The target is a CarD family transcriptional regulator from Bacteria, a family known for binding RNA polymerase. The binder is a 74-residue minibinder. Everything below, poses and binding outcomes alike, is computed from modelled structures, and none of it is measured.

Target sequence: MYDVGDKVVYPHHGAGTVVKKEKREVLGEQREYLTIKILHNDMTVQVPSENADKVGLRRVIGEKEIGGVLTALTGVSTEMPKNWNRRFKHNRDKMKTGDILELAEVVRNLALRDREKGLSTGEKQMFVKAKKILASELMYAKDMDEETCADWLEEVLASDSPPKKKPAAKKKAAAAATA

Starting binder sequence: QSDLEARFAEFFSSPGEGEDLDDIEEVVSEFLADFLEDVDAQYPFDPELARRKSRFLRRQARRFLREIRRRRAQ

Predicted complex (target, then binder):
């Protein structure tokens, strides 16, 4: 059950906030709708509460889950289809699940592919989108600004190491707030 | 932002790294499908607006593909 002010993730689009919860009559039936404003764009979506699970809506992860995300981002890549079209669909479908570990896997696989073989233009854009979606959730989970999260994510992907510490982004966010 | 042409142009912005034309068509089709689903989520209480936006998005996708075919034929 979601309430106004809840920080949520809408698959394929990233983190947002529930800004309204209202009952509307649709086809003669009262249904409760959630209105969600997506953080990084001006998109607003309206989802029946009863369909929230079906569309993959979920709460932003807690601090306990961030370690698993970091492990996925630095771990062994998983296999992707060799054909470009199937590989694109494979990654897009993973991003649409809304599962942060699936998303981290897409980001990790594309990062490693970029270093080994390079990415096509379309793959580069998918990589950018996947990183932005992931960062949007982490900024809410860690109360960091977008630029700090993006910078932190790039450091994690470049290091290729299991995470040793991740709270440096909180220090960056505090400094950015005073600027 | 719902300007699908701009999103496609961004996605395929490197002229020296062109994708196969068949690959471009398939990717455009997948993006279009995603945007059409999003329109339904954005306008559940105004089906006429949803239909208008969907028609607009389909037209943008077709225009982008025609432009890509034109450039590659030259």
């Amino acid at each position: 059950m979601y309430d106004v002010g809840d920080k949520v993730v809408y698959p394929h689009h990233g983190a947002g906030t529930v800004v309204k919860k209202e009952k509307r009559e649709v086809l003669g039936e009262q249904r409760e709708y959630l209105t969600i404003k997506i953080l990084h764009n001006d998109m607003t979506v309206q989802v029946p509460s009863e369909n929230a699970d079906k569309v993959g809506l979920r709460r932003v992860i807690g601090e306990k889950e961030i370690g698993g995300v970091l492990t996925a981002l630095t771990g062994v890549s998983t296999e992707m289809p060799k054909n470009w079209n199937r590989r694109f669909k494979h990654n897009r479908d993973k991003m649409k699940t809304g599962d942060i570990l699936e998303l981290a896997e897409v980001v990790r696989n594309l990062a490693l592919r970029d270093r080994e073989k390079g990415l096509s233009t379309g793959e580069k854009q998918m990589f950018v989108k996947a990183k932005k979606i992931l960062a949007s959730e982490l900024m809410y989970a860690k109360d960091m600004d977008e630029e700090t999260c993006a910078d932190w994510l790039e450091e994690v992907l470049a290091s290729d190491s299991p995470p040793k510490k991740k709270p440096a982004a909180k220090k960056k966010a505090a400094a950015a707030a005073t600027a | 932002q719902s300007d699908l042409e701009a999103r496609f142009a961004e996605f395929f912005s490197s002229p020296g790294e062109g994708e196969d034309l068949d690959d471009i068509e398939e990717v455009v089709s997948e993006f279009l499908a995603d945007f059409l689903e999003d329109v339904d989520a954005q306008y559940p209480f105004d089906p006429e607006l949803a239909r208008r936006k969907s028609r607009f998005l389909r037209r943008q996708a077709r225009r982008f593909l025609r432009e890509i075919r034109r450039r590659r034929a030259q």

The starting design sits across two kinds of surface. Its helix 1 and the first part of helix 2 meet target helices, where Phe11, Val27 and Phe31 rest against target Phe88, and Asp23 and Glu26 sit near target Asn85. Further along helix 2, Glu30, Asp34 and Glu37 face a basic patch, pairing with target Arg92 and Lys96. The end of helix 2 and the loop after it reach the target's strands: Asp38 meets His13, Ala41 bonds backbone to backbone with Gln46, and Phe45 lies among Arg24, Val26, Tyr33 and Gln46.

## Variant 1: positions 19, 42 and 45

The changes are Glu19 to Asp, Gln42 to Phe and Phe45 to Met. Together against the target, they are predicted to be strongly unfavorable, and the starting design remains the current lead. In that lead, Glu19 only grazes target Trp84, Gln42 lies against Met43, and Phe45 fills a spot between Arg24, Val26, Tyr33 and Gln46. With the changes, the model no longer places the binder reliably, so there are no new contacts to compare. Phe42 is bulkier and less polar than Gln, which may fit poorly beside Met43, but the three changes can't be separated.

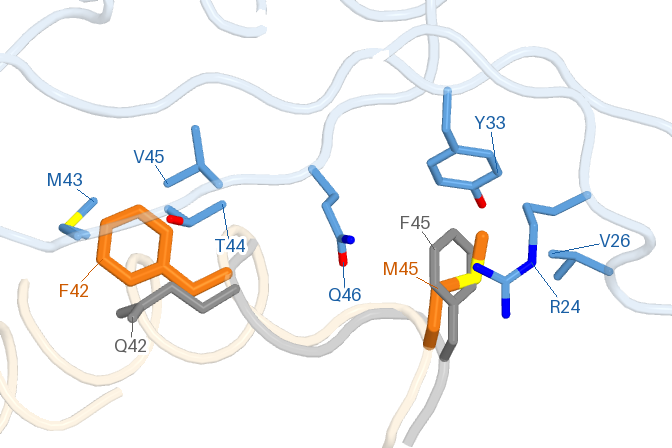
Phe45 to Met and Gln42 to Phe, laid onto the earlier design's pose, with old side chains in gray, new ones in orange and target residues Arg24, Val26, Tyr33, Met43, Thr44, Val45 and Gln46 in blue. Only one of the repeated predictions is pictured each time, with dashes for its possible hydrogen bonds; a bond that most other predictions lack is treated as absent in the text.

## Variant 2: positions 10 and 31

The changes are Glu10 to Gln, on helix 1, and Phe31 to Met, on helix 2. The pair is a large predicted improvement on the current lead, and it is carried forward. Gln10 keeps the light contact with target Gln125 and adds a light one with Thr121. Met31 still rests against Phe88, as Phe31 did. Nearby, Phe11 gains a backbone-to-backbone bond with Gly122, Phe12 settles against Trp84, and Ser13 bonds to Thr121. The direct contacts change little, so the gain probably comes from how helix 1 settles; which change brings it about is unclear.

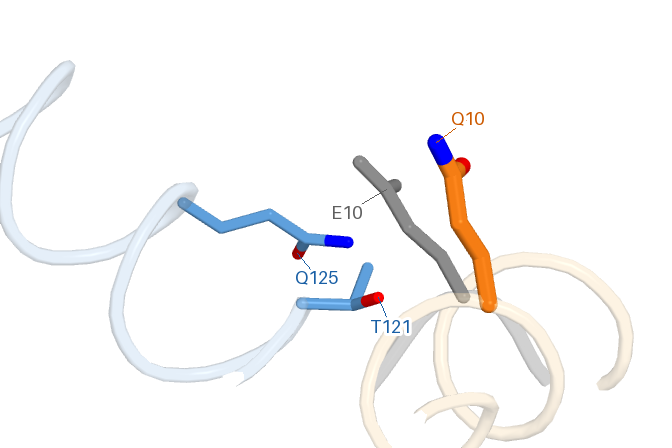
Glu10 to Gln, with the old binder laid onto the new pose, near target residues Thr121 and Gln125.

## Variant 3: positions 10 and 45

The changes are Gln10 to Asn and Phe45 to Ile. With both adopted, the binder is predicted to bind the target more loosely, so the current lead stays. Asn10 has the same light contacts with Thr121 and Gln125 as Gln10. Ile45 still touches Arg24, Val26 and Tyr33 but loses Gln46. Ile is smaller than Phe, which likely leaves this part of the strand surface less well covered. Ser14 also shifts, gaining a backbone hydrogen bond to Thr121 and losing its contact with Ser120.

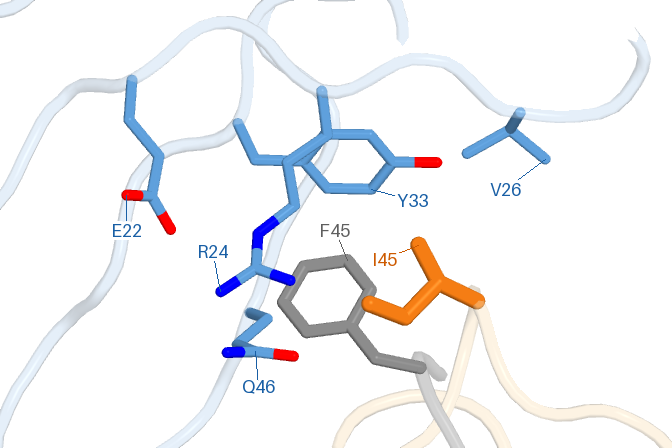
Phe45 to Ile, near target residues Glu22, Arg24, Val26, Tyr33 and Gln46.

## Variant 4: positions 17 and 30

The changes are Glu17 to Asp, in the loop after helix 1, and Glu30 to Ser, on helix 2. Predicted affinity is decreased relative to the current lead, which is kept. Glu17 bonds to target Trp84 and Ser120 and lies against both; Asp17 keeps the bonds but loses the packing against Ser120. Glu30 lies along Lys89 and Arg92, while Ser30 touches only Arg92, with a hydrogen bond from its backbone. Both new side chains are shorter, which probably explains the lost contact.

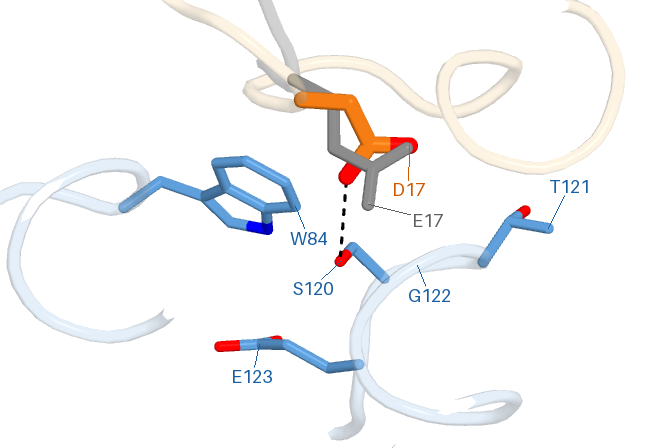
Glu17 to Asp, near target residues Trp84, Ser120, Thr121, Gly122 and Glu123.

## Variant 5: positions 17 and 41

The changes are Glu17 to Gln and Ala41 to Trp. Against the target, the pair is predicted to be strongly unfavorable, and the current lead stands. Ala41 sits close to the target's strands, touching Val45 and sharing a backbone-to-backbone bond with Gln46. Glu17 holds Trp84 and Ser120. The model finds no dependable placement for the variant. Trp is far larger than Ala, so crowding against the strand is a likely cause, though Gln17 may contribute.

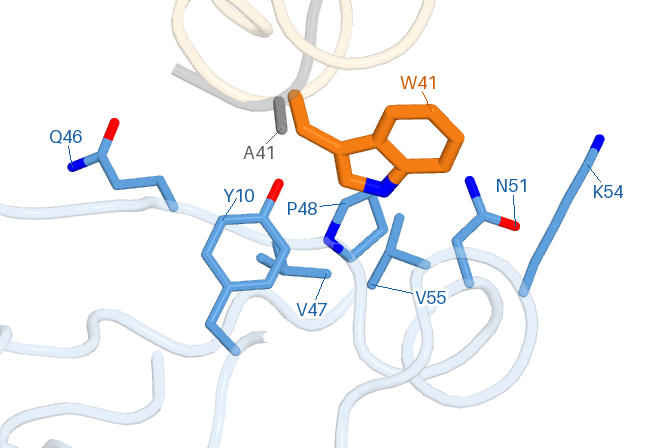
Ala41 to Trp, near target residues Tyr10, Gln46, Val47, Pro48, Asn51, Lys54 and Val55.

## Variant 6: positions 11, 17 and 37

The changes are Phe11 to Trp, Glu17 to Asp and Glu37 to Asn. The set is a predicted regression from the current lead, which stays in place. Trp11 gains a contact with Met126 and a hydrogen bond to Gln125, keeps the backbone bond with Gly122, but leaves Trp84. Asp17 still lies against Trp84 but loses its hydrogen bonds and Ser120. Asn37 has no lasting contact, where Glu37 formed a salt bridge with Lys96. Asn carries no charge to pair with that lysine, a plausible part of the loss.

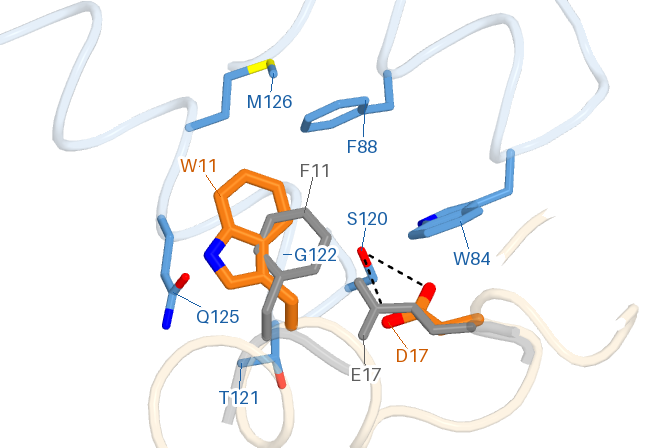
Phe11 to Trp and Glu17 to Asp, near target residues Trp84, Phe88, Ser120, Thr121, Gly122, Gln125 and Met126.

## Variant 7: positions 17 and 38

The changes are Glu17 to Thr and Asp38 to Glu. With these adopted, the binder is predicted to bind the target much more loosely, and the current lead is unchanged. Thr17 makes no lasting contact, so the hold on Trp84 and Ser120 is gone, probably because Thr is shorter and uncharged. Glu38 lies against His13 and Met43 but lacks Asp38's hydrogen bond to His13. Around them, Phe11 and Phe12 leave Trp84 and Ser13 loses its bond to Thr121, while Glu19 and Ile24 move against Trp84.

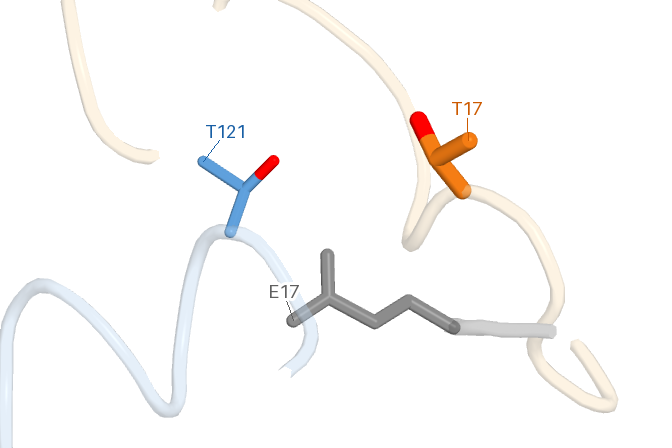
Glu17 to Thr, with the old binder laid onto the new pose, near target residue Thr121.

## Variant 8: positions 30 and 44

The changes are Glu30 to Leu, on helix 2, and Pro44 to Ala, in the loop after it. Predicted affinity is increased relative to the current lead, and this variant replaces it. Leu30 keeps the contacts with Lys89 and Arg92 and adds Phe88; a nonpolar side chain plausibly suits that aromatic ring. Ala44 keeps Gln46 but gives up Tyr33. Nearby, Phe45 reaches Glu22 and Pro47 reaches Val26, while Glu17 loses Trp84. The two changes arrive together, so Leu30's share is not isolated.

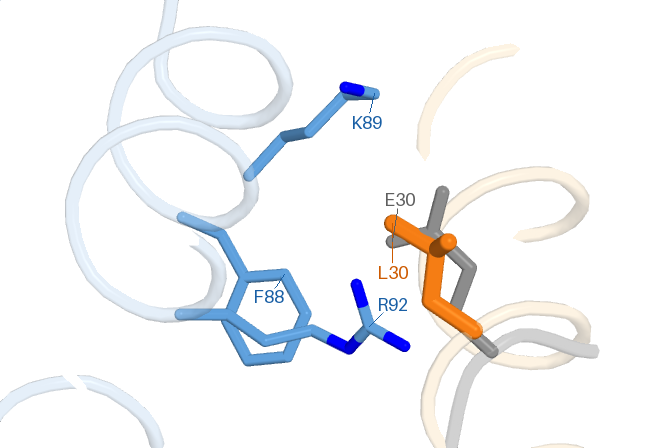
Glu30 to Leu, near target residues Phe88, Lys89 and Arg92.

## Variant 9: positions 13 and 67

The changes are Ser13 to Pro, near the end of helix 1, and Glu67 to Ala, on helix 3. Against the target, they are predicted to be strongly unfavorable, so the current lead holds. Ser13 touches Thr121 only lightly, and Pro13 touches Trp84 just as lightly. Position 67 has no lasting contact before or after. Next door, Ser14 loses its backbone-to-backbone bond with Thr121. These contacts hardly account for so large a drop.

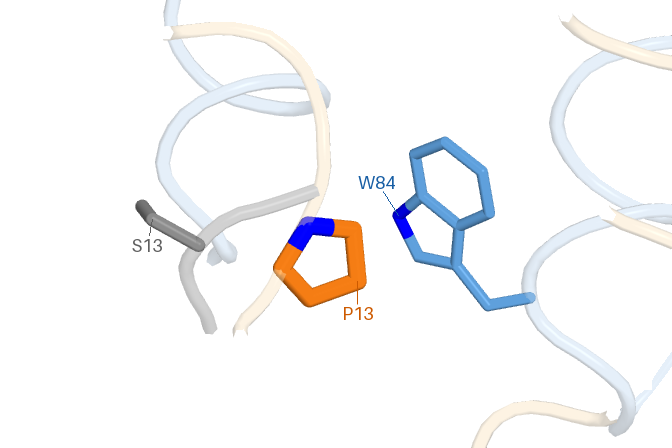
Ser13 to Pro, with the old binder laid onto the new pose, near target residue Trp84.

## Variant 10: positions 34, 44 and 45

The changes are Asp34 to Trp, Ala44 to Val and Phe45 to His. The set is a large predicted regression from the current lead, which remains. Asp34 pairs with Arg92 and Lys96 and touches His12. Ala44 rests against Gln46, and Phe45 lies among Glu22, Arg24, Tyr33 and Gln46. The variant has no reliable modelled placement. Trp34 has no negative charge to offer the two basic residues, a likely contributor, though three positions change at once.

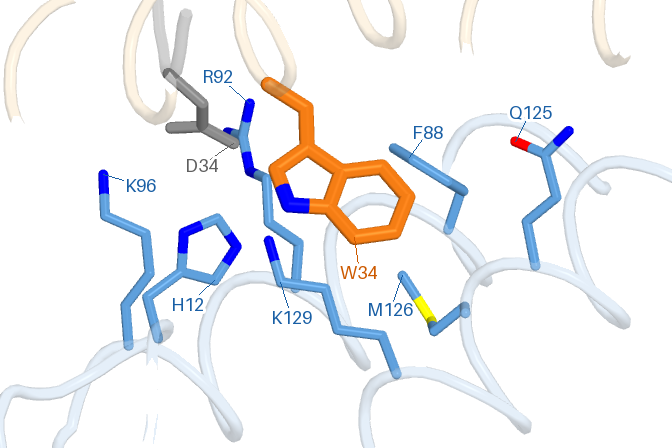
Asp34 to Trp, near target residues His12, Phe88, Arg92, Lys96, Gln125, Met126 and Lys129.

## Variant 11: positions 23, 38 and 45

The changes are Asp23 to Lys, Asp38 to Ala and Phe45 to Met. With all three adopted, the binder is predicted to bind the target more tightly, and it becomes the current lead. Lys23 loses hydrogen bonds to Asn83 and Asn85 but lies against Trp84 and Asn85. Ala38 only brushes His13, giving up a bond there and the contact with Met43. Met45 keeps all four of Phe45's neighbors and adds a backbone hydrogen bond to Gln46. Elsewhere, Glu17 returns to Trp84 and Glu37 loses its salt bridge with Lys96. Met is long and nonpolar, which may be why it covers the same surface; the gain can't be assigned to one change.

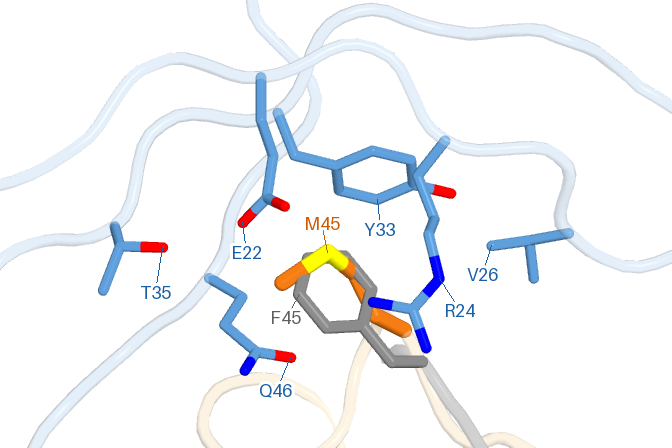
Phe45 to Met, near target residues Glu22, Arg24, Val26, Tyr33, Thr35 and Gln46.

## Variant 12: positions 17, 30 and 34

The changes are Glu17 to Thr, Leu30 to Gln and Asp34 to Asn. Predicted affinity is greatly decreased relative to the current lead, which is kept. Glu17 touches Trp84 and bonds to Ser120, despite sitting near the like-charged Glu123. Leu30 covers Phe88, Lys89 and Arg92, and Asp34 pairs with Arg92 and Lys96. None of this can be followed into the variant, whose placement is unreliable. Asn is close to Asp in size but uncharged, so losing the salt bridges is a reasonable suspect.

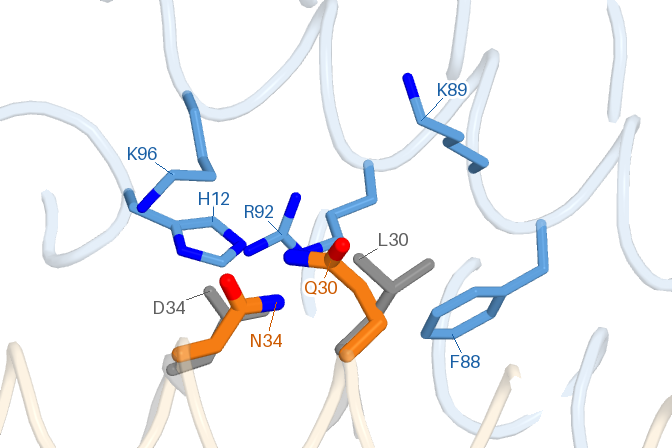
Asp34 to Asn and Leu30 to Gln, laid onto the earlier design's pose, near target residues His12, Phe88, Lys89, Arg92 and Lys96.

## Variant 13: positions 37 and 47

The changes are Glu37 to Leu and Pro47 to Ser. Against the target, the pair is predicted to be strongly unfavorable, and the current lead stays. Glu37 now bonds to His13, and Pro47, at the start of helix 3, rests against Val26 and Leu27. The variant again has no trustworthy pose. Leu's side chain can't form a hydrogen bond with His13, which may matter, but the effect of Ser47 is not separated from it.

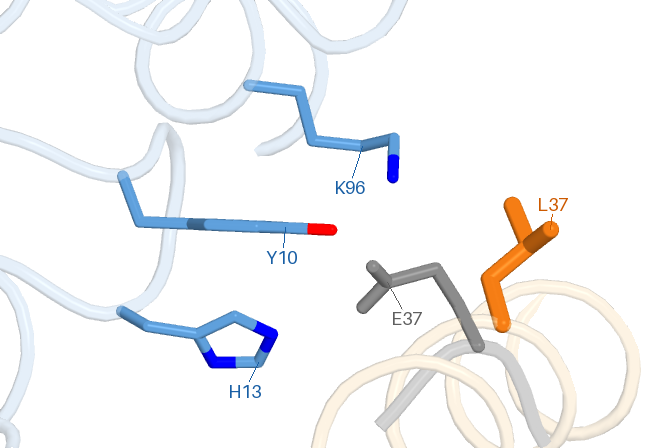
Glu37 to Leu, laid onto the earlier design's pose, near target residues Tyr10, His13 and Lys96.

## Variant 14: positions 34 and 37

The changes are Asp34 to Trp and Glu37 to Ser. The pair is a large predicted regression from the current lead, which remains. The binder moves to a different pose: Trp34 lies against Arg31 and Pro48 and bonds to Glu50, while Ser37 bonds to Asn51. The earlier salt bridges with Arg92 and Lys96, and the bond to His13, are gone. Removing two acidic side chains from a basic patch likely weakens the original placement.

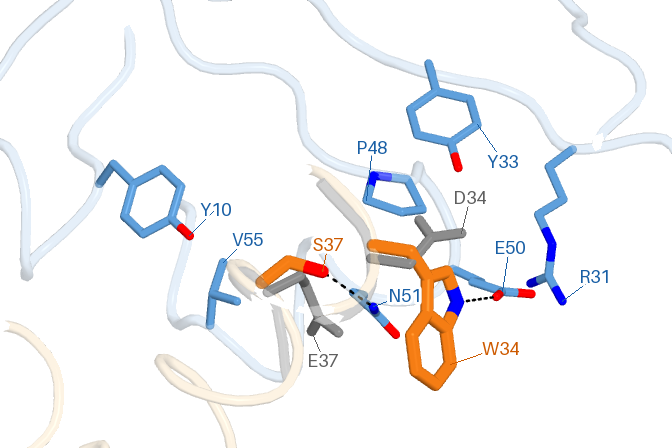
Asp34 to Trp and Glu37 to Ser, with the old binder laid onto the new pose, near target residues Tyr10, Arg31, Tyr33, Pro48, Glu50, Asn51 and Val55.

## Variant 15: positions 11, 17 and 23

The changes are Phe11 to Lys, Glu17 to Met and Lys23 to Gln. With these adopted, the binder is predicted to bind the target more loosely, so the current lead holds. Lys11 only grazes Gln125, losing Phe88 and the backbone bond with Gly122. Met17 has no lasting contact, and Gln23 keeps Asn85 but not Trp84. Ser13 and Ser14 also lose their holds on Thr121. A charged Lys is a poor substitute for Phe beside Phe88, a likely part of the loss.

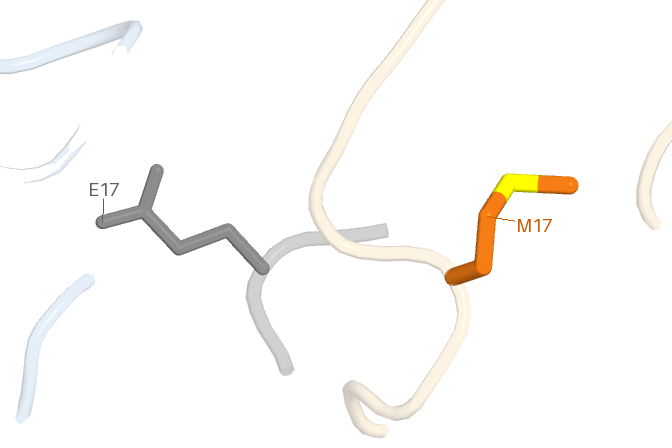
Glu17 to Met, with the old binder laid onto the new pose and no target residue close enough to be drawn.

## Variant 16: positions 10, 11 and 34

The changes are Gln10 to His, Phe11 to His and Asp34 to Glu. Predicted affinity is greatly decreased relative to the current lead, which is kept. His10 loses its light contacts, and His11 trades Phe88 and Gly122 for a backbone hydrogen bond to Gln125. Glu34 still pairs with Arg92 but swaps Lys96 for Lys129. Phe12 leaves Trp84, and Ser13 and Ser14 lose contacts too. His is smaller and more polar than Phe, which may loosen helix 1.

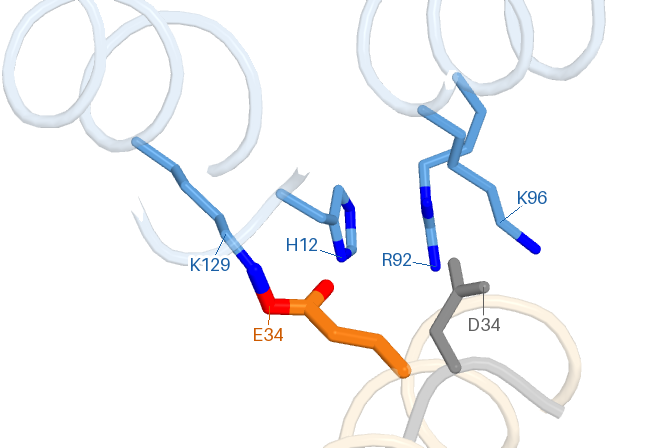
Asp34 to Glu, near target residues His12, Arg92, Lys96 and Lys129.

## The final design

The best design is the one from variant 11, predicted to be far better than the start. It carries Gln10, Lys23, Leu30, Met31, Ala38, Ala44 and Met45.

Final binder sequence: QSDLEARFAQFFSSPGEGEDLDKIEEVVSLMLADFLEAVDAQYAMDPELARRKSRFLRRQARRFLREIRRRRAQ

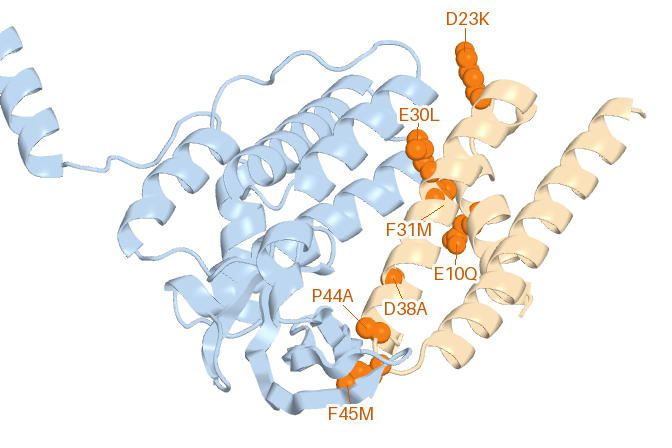
The whole final complex, with the target in pale blue, the binder in pale orange and the side chains that differ from the start as orange spheres.

## What this target wants from a binder

The predictions favor a nonpolar face against target Trp84 and Phe88. Phe11 does best there among the side chains tried: Trp, Lys and His all appear in losing variants. Leu30 and Met31 come in with gains, and Ser or Gln at 30 with losses.

Beside Arg92 and Lys96, the predictions favor keeping Asp34. Trp, Asn and even Glu there all coincide with large losses, always alongside other changes. Glu37 also looks worth keeping, whether it meets Lys96 or His13.

In the loop, Glu17 is best left alone: Asp, Gln, Thr and Met all accompany losses, though never by themselves. Ser13 and Ser14 help hold Thr121, and Pro13 is best avoided.

At the strands, a small Ala41 lets the backbone meet Gln46, and Trp is a risk. Position 45 wants a large nonpolar side chain: Phe and Met both serve, though Met also appears in one losing set, while Ile and His accompany losses. Because nearly every variant combines changes, these are leanings to test one at a time.